Designing a nanobody against UPF0102 protein DCZ84_01225

The target is UPF0102 protein DCZ84_01225, from the Parcubacteria group.

Target sequence: MSDTKKQKIGALGEEHVATELIRRGHKIVDRNYCKPWGELDIVSMHENCIHFIEVKTVTRVTSSPHDYEAFENIHPWKRKRLGRIVRTYLLDKRIGDSIDWQIDAVSVTLDPDGGLLAMDFLEDIIL

Starting nanobody, numbered sequentially like the target: QVQLVESGGGLVQAGDSLRLSCAASGRTFSLYRMGWFRQAPGKERERVASISRGGGKTDYADSVKGRFTISRDNAKRTLYLQMNTLKPEDTAVYYCAAGFAFEVLYWGQGTQVTVSS

Nothing here rests on measurement, and every structure and outcome is a computed prediction.

Round 1. Does predicted binding rise after G54A? Prediction: Yes, it rises sharply. The binder's Gly54, in CDR2, hydrogen-bonds through its backbone to target Asp100. Alanine keeps that bond and rests its methyl group on Ser98 in the preceding target loop. Binder Arg53 gains contacts with Asp97 and Asp100, and binder Arg47 bonds to the backbone of the target's last residue, Leu127. The methyl probably fills a little space while steadying CDR2. This design becomes the baseline.

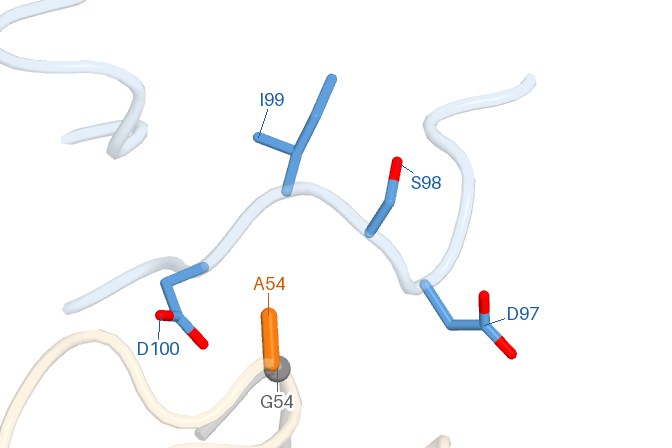
G54A beside target Asp97, Ser98, Ile99 and Asp100, with the old side chain gray, the new one orange and the target's residues blue. In every panel, a dashed line is a polar contact in that particular model; the text goes by what most predictions agree on, which may be fewer bonds.

Round 2. Is S30A+A101L tolerated without loss of predicted affinity? Prediction: No, a great deal is lost. In the baseline, Ser30 of CDR1 hydrogen-bonds to target Asp97, while Ala101 of CDR3 only grazes target Gly83, Trp101 and their neighbors. The variant cannot be placed reliably, so its contacts are unknown. Removing the hydroxyl or crowding CDR3 with leucine could each be responsible.

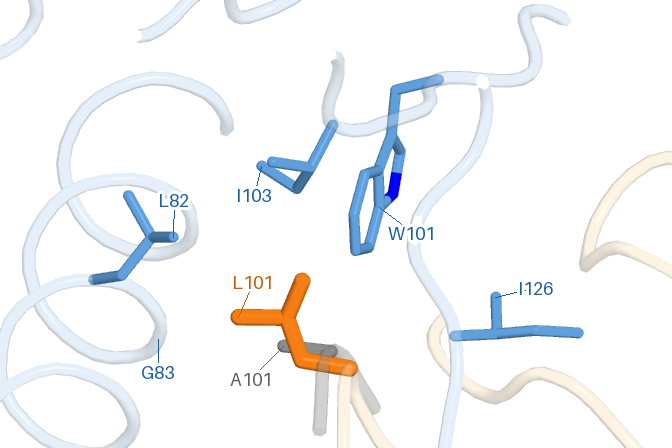
A101L with target Leu82, Gly83, Trp101, Ile103 and Ile126.

Round 3. Does G56Y sacrifice predicted binding strength? Prediction: Yes, strength is sacrificed. Gly56 offers another CDR2 backbone hydrogen bond to target Asp100. Tyrosine retains it and also lies against that aspartate, so the contacts do not explain the decline. Perhaps this loop needs a backbone shape that glycine adopts more easily.

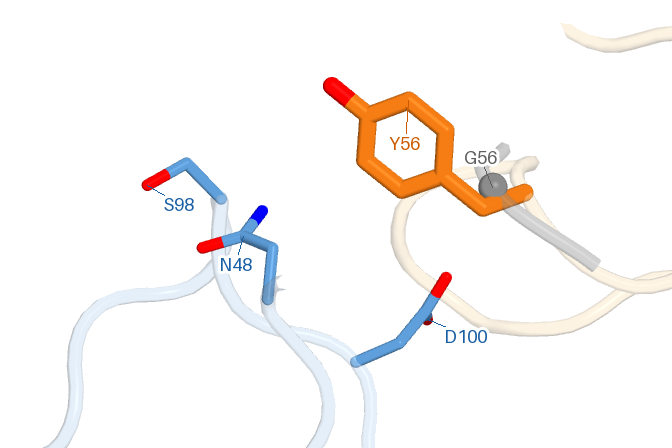
G56Y near target Asn48, Ser98 and Asp100.

Round 4. Is predicted binding better after F100Y+F102Q, or not? Prediction: Not better, but worse. These two CDR3 phenylalanines cover a largely hydrophobic target surface. Phe100 meets helix residues Arg87 and Leu90 and strand residue Trp101, while Phe102 meets Arg79, Leu82, Ile103, Ile125 and Ile126. With both replaced, the binder shifts, leaving Tyr100 against target Ile126 and Gln102 bonded to the backbone of Glu123. Binder Arg53 finds a salt bridge with Asp124, but new polar contacts apparently cannot repay the lost packing.

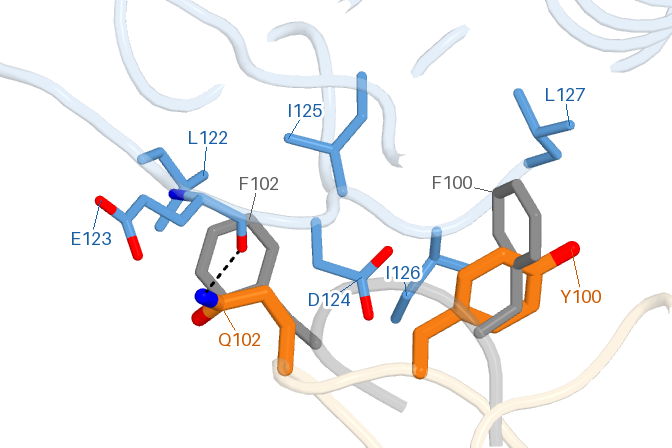
F100Y+F102Q near target Glu123, Asp124, Ile125 and Ile126, with the old binder laid onto the new pose.

Round 5. Does predicted binding rise after F100I? Prediction: No, it falls steeply. Isoleucine keeps the binder's position 100 hydrophobic, touching target Gly83, Val86, Arg87 and Trp101, but it does not reach Leu90. Binder Phe102 also loses target Ile103, and the contacts of Arg47 with Leu127 and Arg53 with Asp97 disappear. Shape seems to matter here, since a short, branched chain cannot reproduce a flat ring.

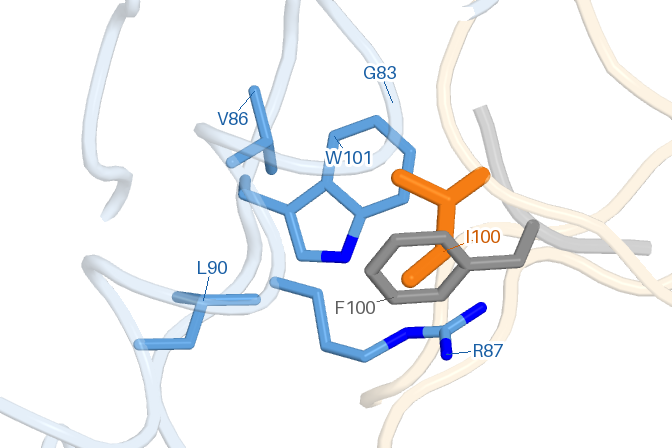
F100I among target Gly83, Val86, Arg87, Leu90 and Trp101.

Round 6. Is R53K tolerated without loss of predicted affinity? Prediction: No, affinity drops heavily. The binder's Arg53 lies on target Trp101 and Asp97 and hydrogen-bonds to the backbones of Gly96 and Ile99, while its own backbone holds Asp100. Lysine keeps the charge and nearly all these contacts, and it bonds to the Asp97 backbone too. Binder Arg47 lets go of Leu127, but the contacts offer little explanation for so large a drop.

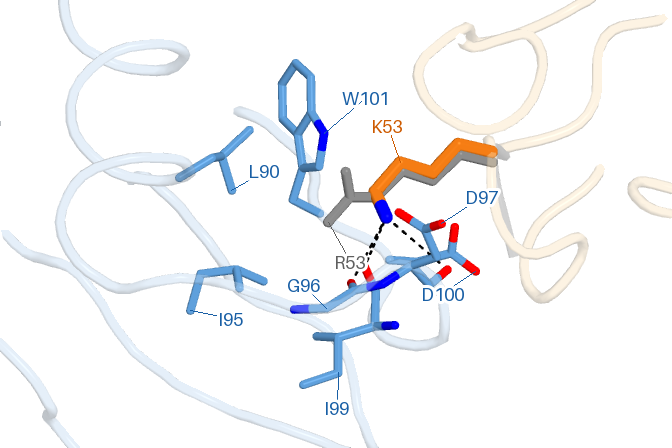
R53K with target Gly96, Asp97, Ile99, Asp100 and Trp101.

Round 7. Does R53H sacrifice predicted binding strength? Prediction: Yes, and severely. Histidine still touches target Trp101 and keeps the backbone bond to Asp100, and binder Leu31 gains contact with Leu90. However, the bonds arginine makes to the target's Gly96 and Ile99 are gone. A likely reading is that the short ring gives up these polar partners without finding others.

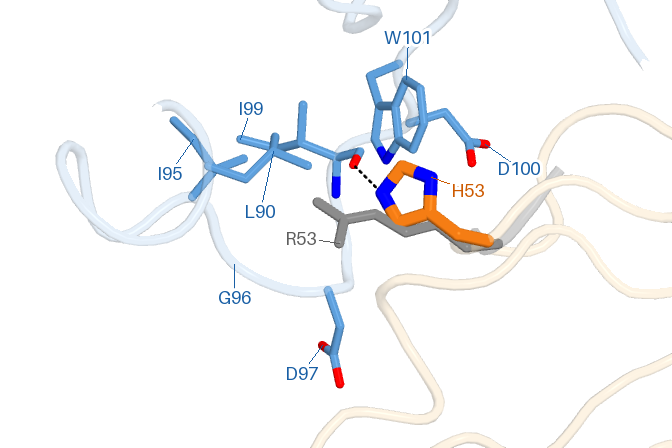
R53H with target Gly96, Ile99, Asp100 and Trp101.

Round 8. Is predicted binding better after F100Q+F102W, or not? Prediction: Not better, and much worse. The binder adopts a different pose. Its Gln100 leaves the target's helix for Asp124, Ile125 and Ile126, bonding to the backbone of the last, and Trp102 has no lasting contact at all. Either replacement could be responsible, but as in round 4, removing both phenylalanines dislodges CDR3 from the hydrophobic surface.

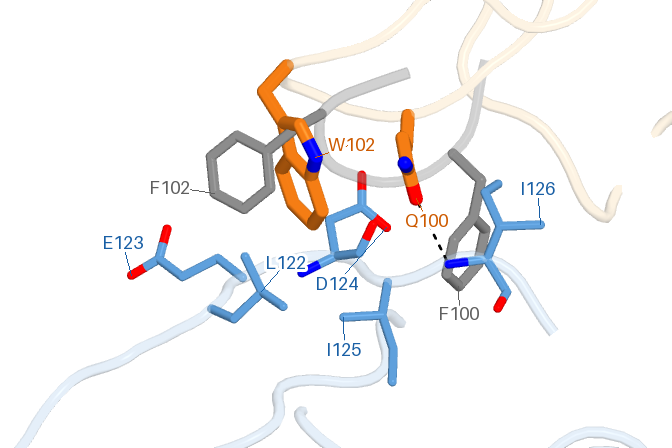
F100Q+F102W near target Asp124, Ile125 and Ile126, with the old binder laid onto the new pose.

Round 9. Does predicted binding rise after R53Q+G99R? Prediction: Yes, it rises. Gln53 gives up arginine's bonds to the target loop but keeps Asp100 and Trp101, adding a hydrogen bond to the Trp101 backbone, a natural partner for an amide. In CDR3, Gly99 makes no stable contact, whereas Arg99 lies against target Ile126. Binder Leu31 now meets Leu90, Ala54 meets Ile99, and framework Asn74 bonds to the Asp97 backbone, although the hydrogen bonds of binder Ser30 and Arg47 are lost. Neither replacement is tested alone, so they share the credit. Both join G54A in the new baseline.

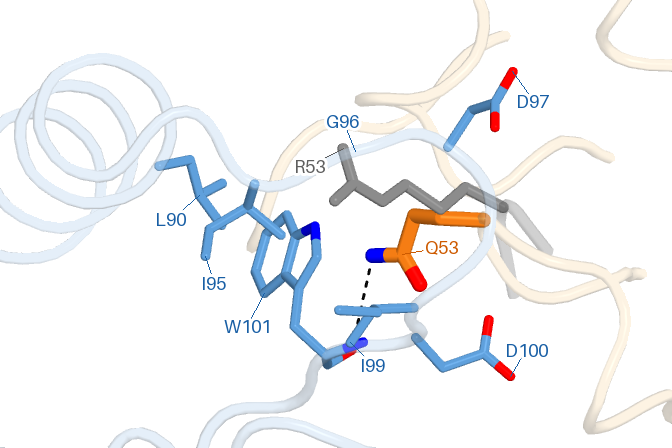
R53Q with target Gly96, Asp97, Ile99, Asp100 and Trp101.

Round 10. Is G55V+G56R tolerated without loss of predicted affinity? Prediction: No, the loss is large. The binder's Val55 only brushes target Asp100, as glycine does. Arg56 keeps the backbone bond to Asp100 and leans on it and Asn48. Meanwhile, the hydrogen bonds from binder Gln53 to Trp101 and from Asn74 to Asp97 vanish, and Phe102 trades Leu127 for Ile126. Replacing two adjacent glycines may distort CDR2, even with a positive charge placed near an aspartate.

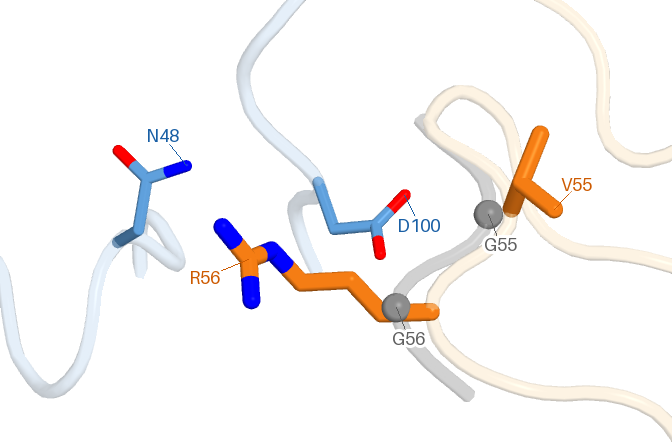
G55V+G56R beside target Asn48 and Asp100.

Round 11. Does S52N+G56E sacrifice predicted binding strength? Prediction: Yes, it is weakened. The binder's Ser52 and Gly56 both hydrogen-bond to target Asp100. Asn52 loses its bond and just skims Leu127, while Glu56 loses its own and brings a negative charge close to the aspartate. Gln53's backbone bond to Asp100 goes as well. Binder Arg33 and Lys57 gain bonds to target Trp101 and Gln102, but these seem insufficient to offset repulsion and a dismantled network.

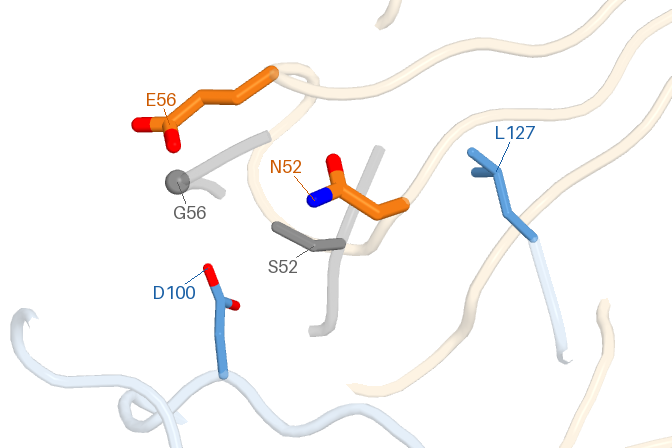
S52N+G56E with target Asp100 and Leu127.

Round 12. Is predicted binding better after F100W, or not? Prediction: No, it is worse. In this baseline, binder Phe100 touches target Gly83, Val86, Arg87, Leu90 and Trp101. Tryptophan keeps only Arg87 and Trp101, and binder Leu31 also loses Leu90. The larger ring probably cannot settle as closely against the helix. Together with round 5, this suggests a site suited to phenylalanine's particular size and shape.

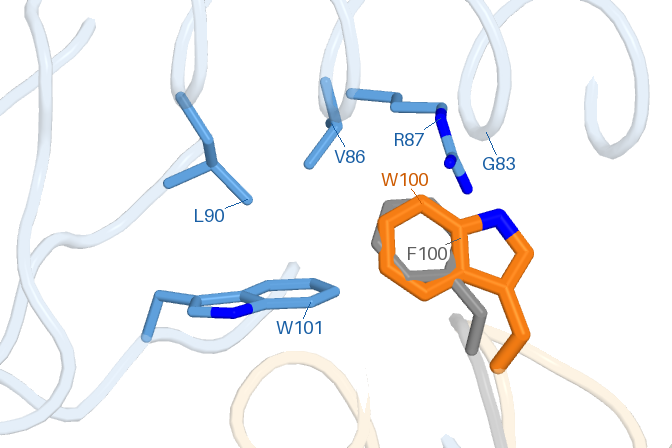
F100W among target Gly83, Val86, Arg87, Leu90 and Trp101.

Round 13. Does predicted binding rise after Q53W+A54G? Prediction: No, it falls a long way. The pair removes the binder amide that bonds to target Trp101 and the methyl that sits on Ser98, Ile99 and Asp100. No dependable pose emerges. Round 1 suggests that returning to glycine is costly, and a bulky tryptophan may add crowding, but their effects cannot be separated.

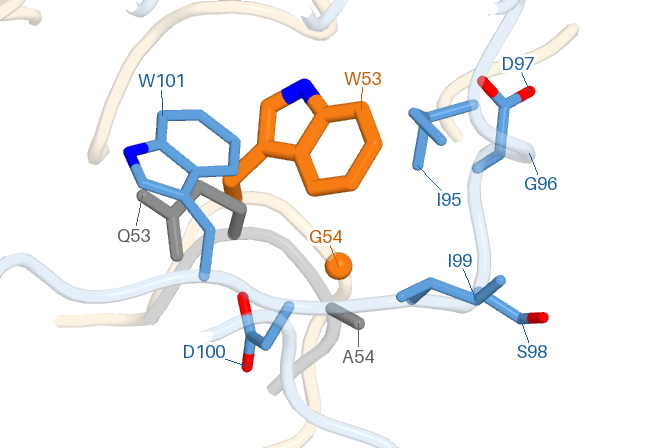
Q53W+A54G along the target stretch from Ile95 to Trp101.

Round 14. Is A54N+F102D tolerated without loss of predicted affinity? Prediction: No, much of it is lost. Asparagine puts a larger, polar group where binder Ala54 fits against the target loop. Aspartate puts a charge where binder Phe102 covers target Arg79, Leu82, Ile103, Ile125 and Leu127. Again the binder's placement is too uncertain to read contacts from. A charge on that mostly nonpolar patch is a plausible cause, although Asn54 may contribute.

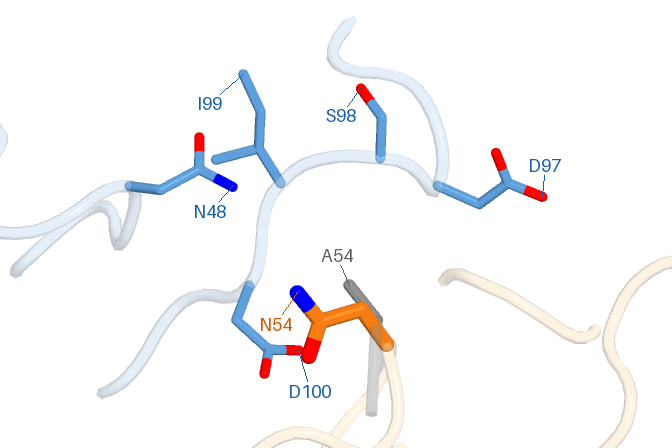
A54N near target Asn48, Asp97, Ser98, Ile99 and Asp100.

Round 15. Does S30I sacrifice predicted binding strength? Prediction: Yes, strength declines. The binder's Ser30 now rests on target Asp97 without a hydrogen bond. Isoleucine touches both Asp97 and Gly96, but binder Gln53 and Asn74 lose their bonds to the backbones of Trp101 and Asp97. The extra nonpolar bulk may nudge the binder out of position along this polar loop.

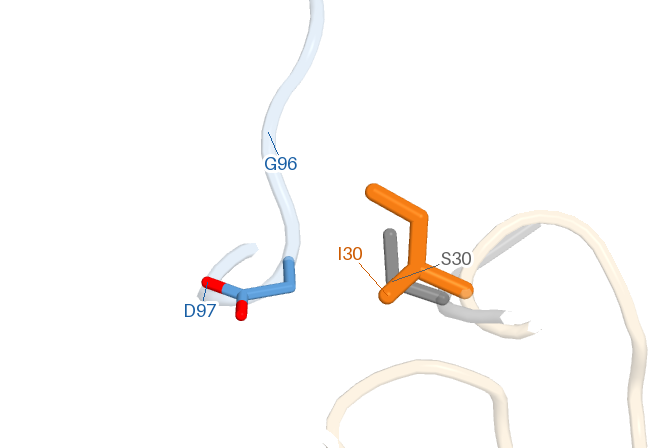
S30I beside target Gly96 and Asp97.

Round 16. Is predicted binding better after Y32D+G56K, or not? Prediction: No, it is far worse. In CDR1, Tyr32 hardly meets target Arg87, whereas Asp32 forms a salt bridge with it. Lys56 exchanges glycine's bond to Asp100 for one to the Ser98 backbone. Binder Lys57 swaps its salt bridge with Asp124 for a bond to target Gln102, and Gln53 loses its bond to Trp101. Disturbing CDR2 may outweigh the new charge pair, though losing the tyrosine could also matter.

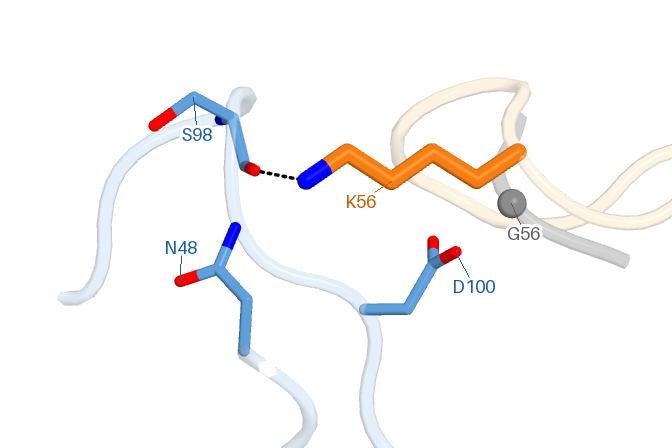
G56K near target Asn48, Ser98 and Asp100.

Round 17. Does predicted binding rise after A101L+F102M? Prediction: No, it falls sharply. The binder's Leu101 presses on target Trp101 and Ile103, which alanine only grazes. However, Met102 retains just Arg79 and Leu127, losing Leu82, Ile103 and Ile125. Binder Phe100 comes off Val86 and Leu90, and Lys57 again trades Asp124 for Gln102. Leucine may prop CDR3 away from the surface, or flexible methionine may fill the patch less well than a ring.

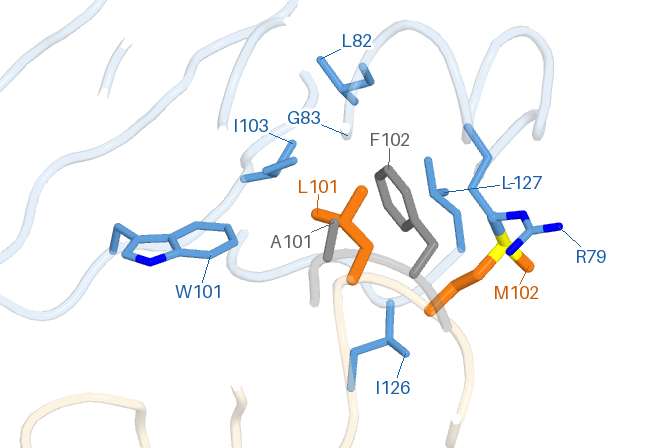
A101L+F102M among target Arg79, Leu82, Trp101, Ile103 and Leu127.

Round 18. Is A54H tolerated without loss of predicted affinity? Prediction: No, affinity is lost. Histidine keeps the backbone bond to target Asp100, touches Asp97 through Ile99, and adds bonds to the Gly96 and Ser98 backbones. Binder Arg33 also gains a bond to Trp101. Yet binder Asn74 loses Asp97 entirely, and Phe102 moves from Leu127 to Ile126. The contacts give no clear verdict, but the ring may displace a neighbor that alanine leaves undisturbed.

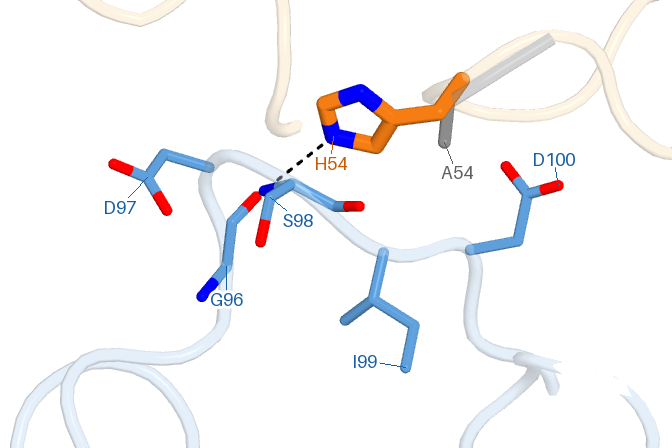
A54H beside target Gly96, Asp97, Ser98, Ile99 and Asp100.

The best design overall is the baseline from round 9, carrying R53Q+G54A+G99R. It is predicted to bind far better than the starting nanobody, and its interface is modelled with confidence.

Final sequence: QVQLVESGGGLVQAGDSLRLSCAASGRTFSLYRMGWFRQAPGKERERVASISQAGGKTDYADSVKGRFTISRDNAKRTLYLQMNTLKPEDTAVYYCAARFAFEVLYWGQGTQVTVSS

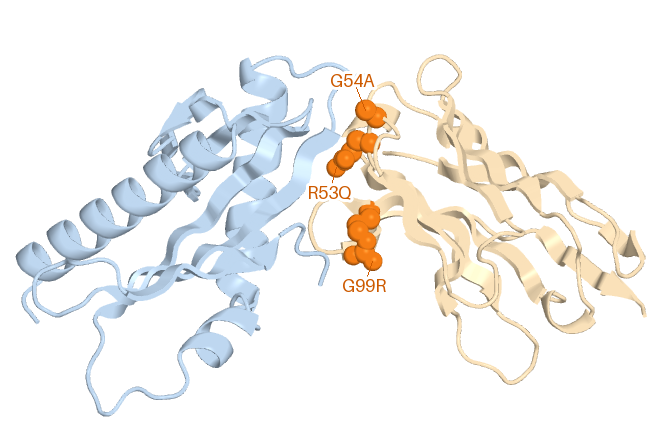
The whole final complex, with the target pale blue, the binder pale orange and the side chains that differ from the start shown as orange spheres.

Against this target, the predictions favor a hydrophobic anchor beside a close-fitting polar loop. The anchor is CDR3, with Phe100 against the target's helix and Trp101, Phe102 on the patch around Leu82, Ile103 and Ile125, and a small alanine between them. The polar loop is CDR2, which holds target Asp100 through Ser52 and the backbones of residues 53, 54 and 56. It does best with alanine at 54 and glycines at 55 and 56. Gln53, bonded to the Trp101 backbone, is favored together with Arg99 against Ile126. Around the edges, binder Ser30 and Asn74 meet Asp97, Leu31 meets Leu90, and Arg33 and Lys57 pair with Asp124, though most of these are not tested individually.

The predictions argue against replacing the phenylalanines, putting lysine or histidine at 53, adding bulk at 30, 54 or 56, or bringing a negative charge near target Asp100. They also suggest judging a new contact by what it displaces, because several replacements here gain one while their neighbors lose others.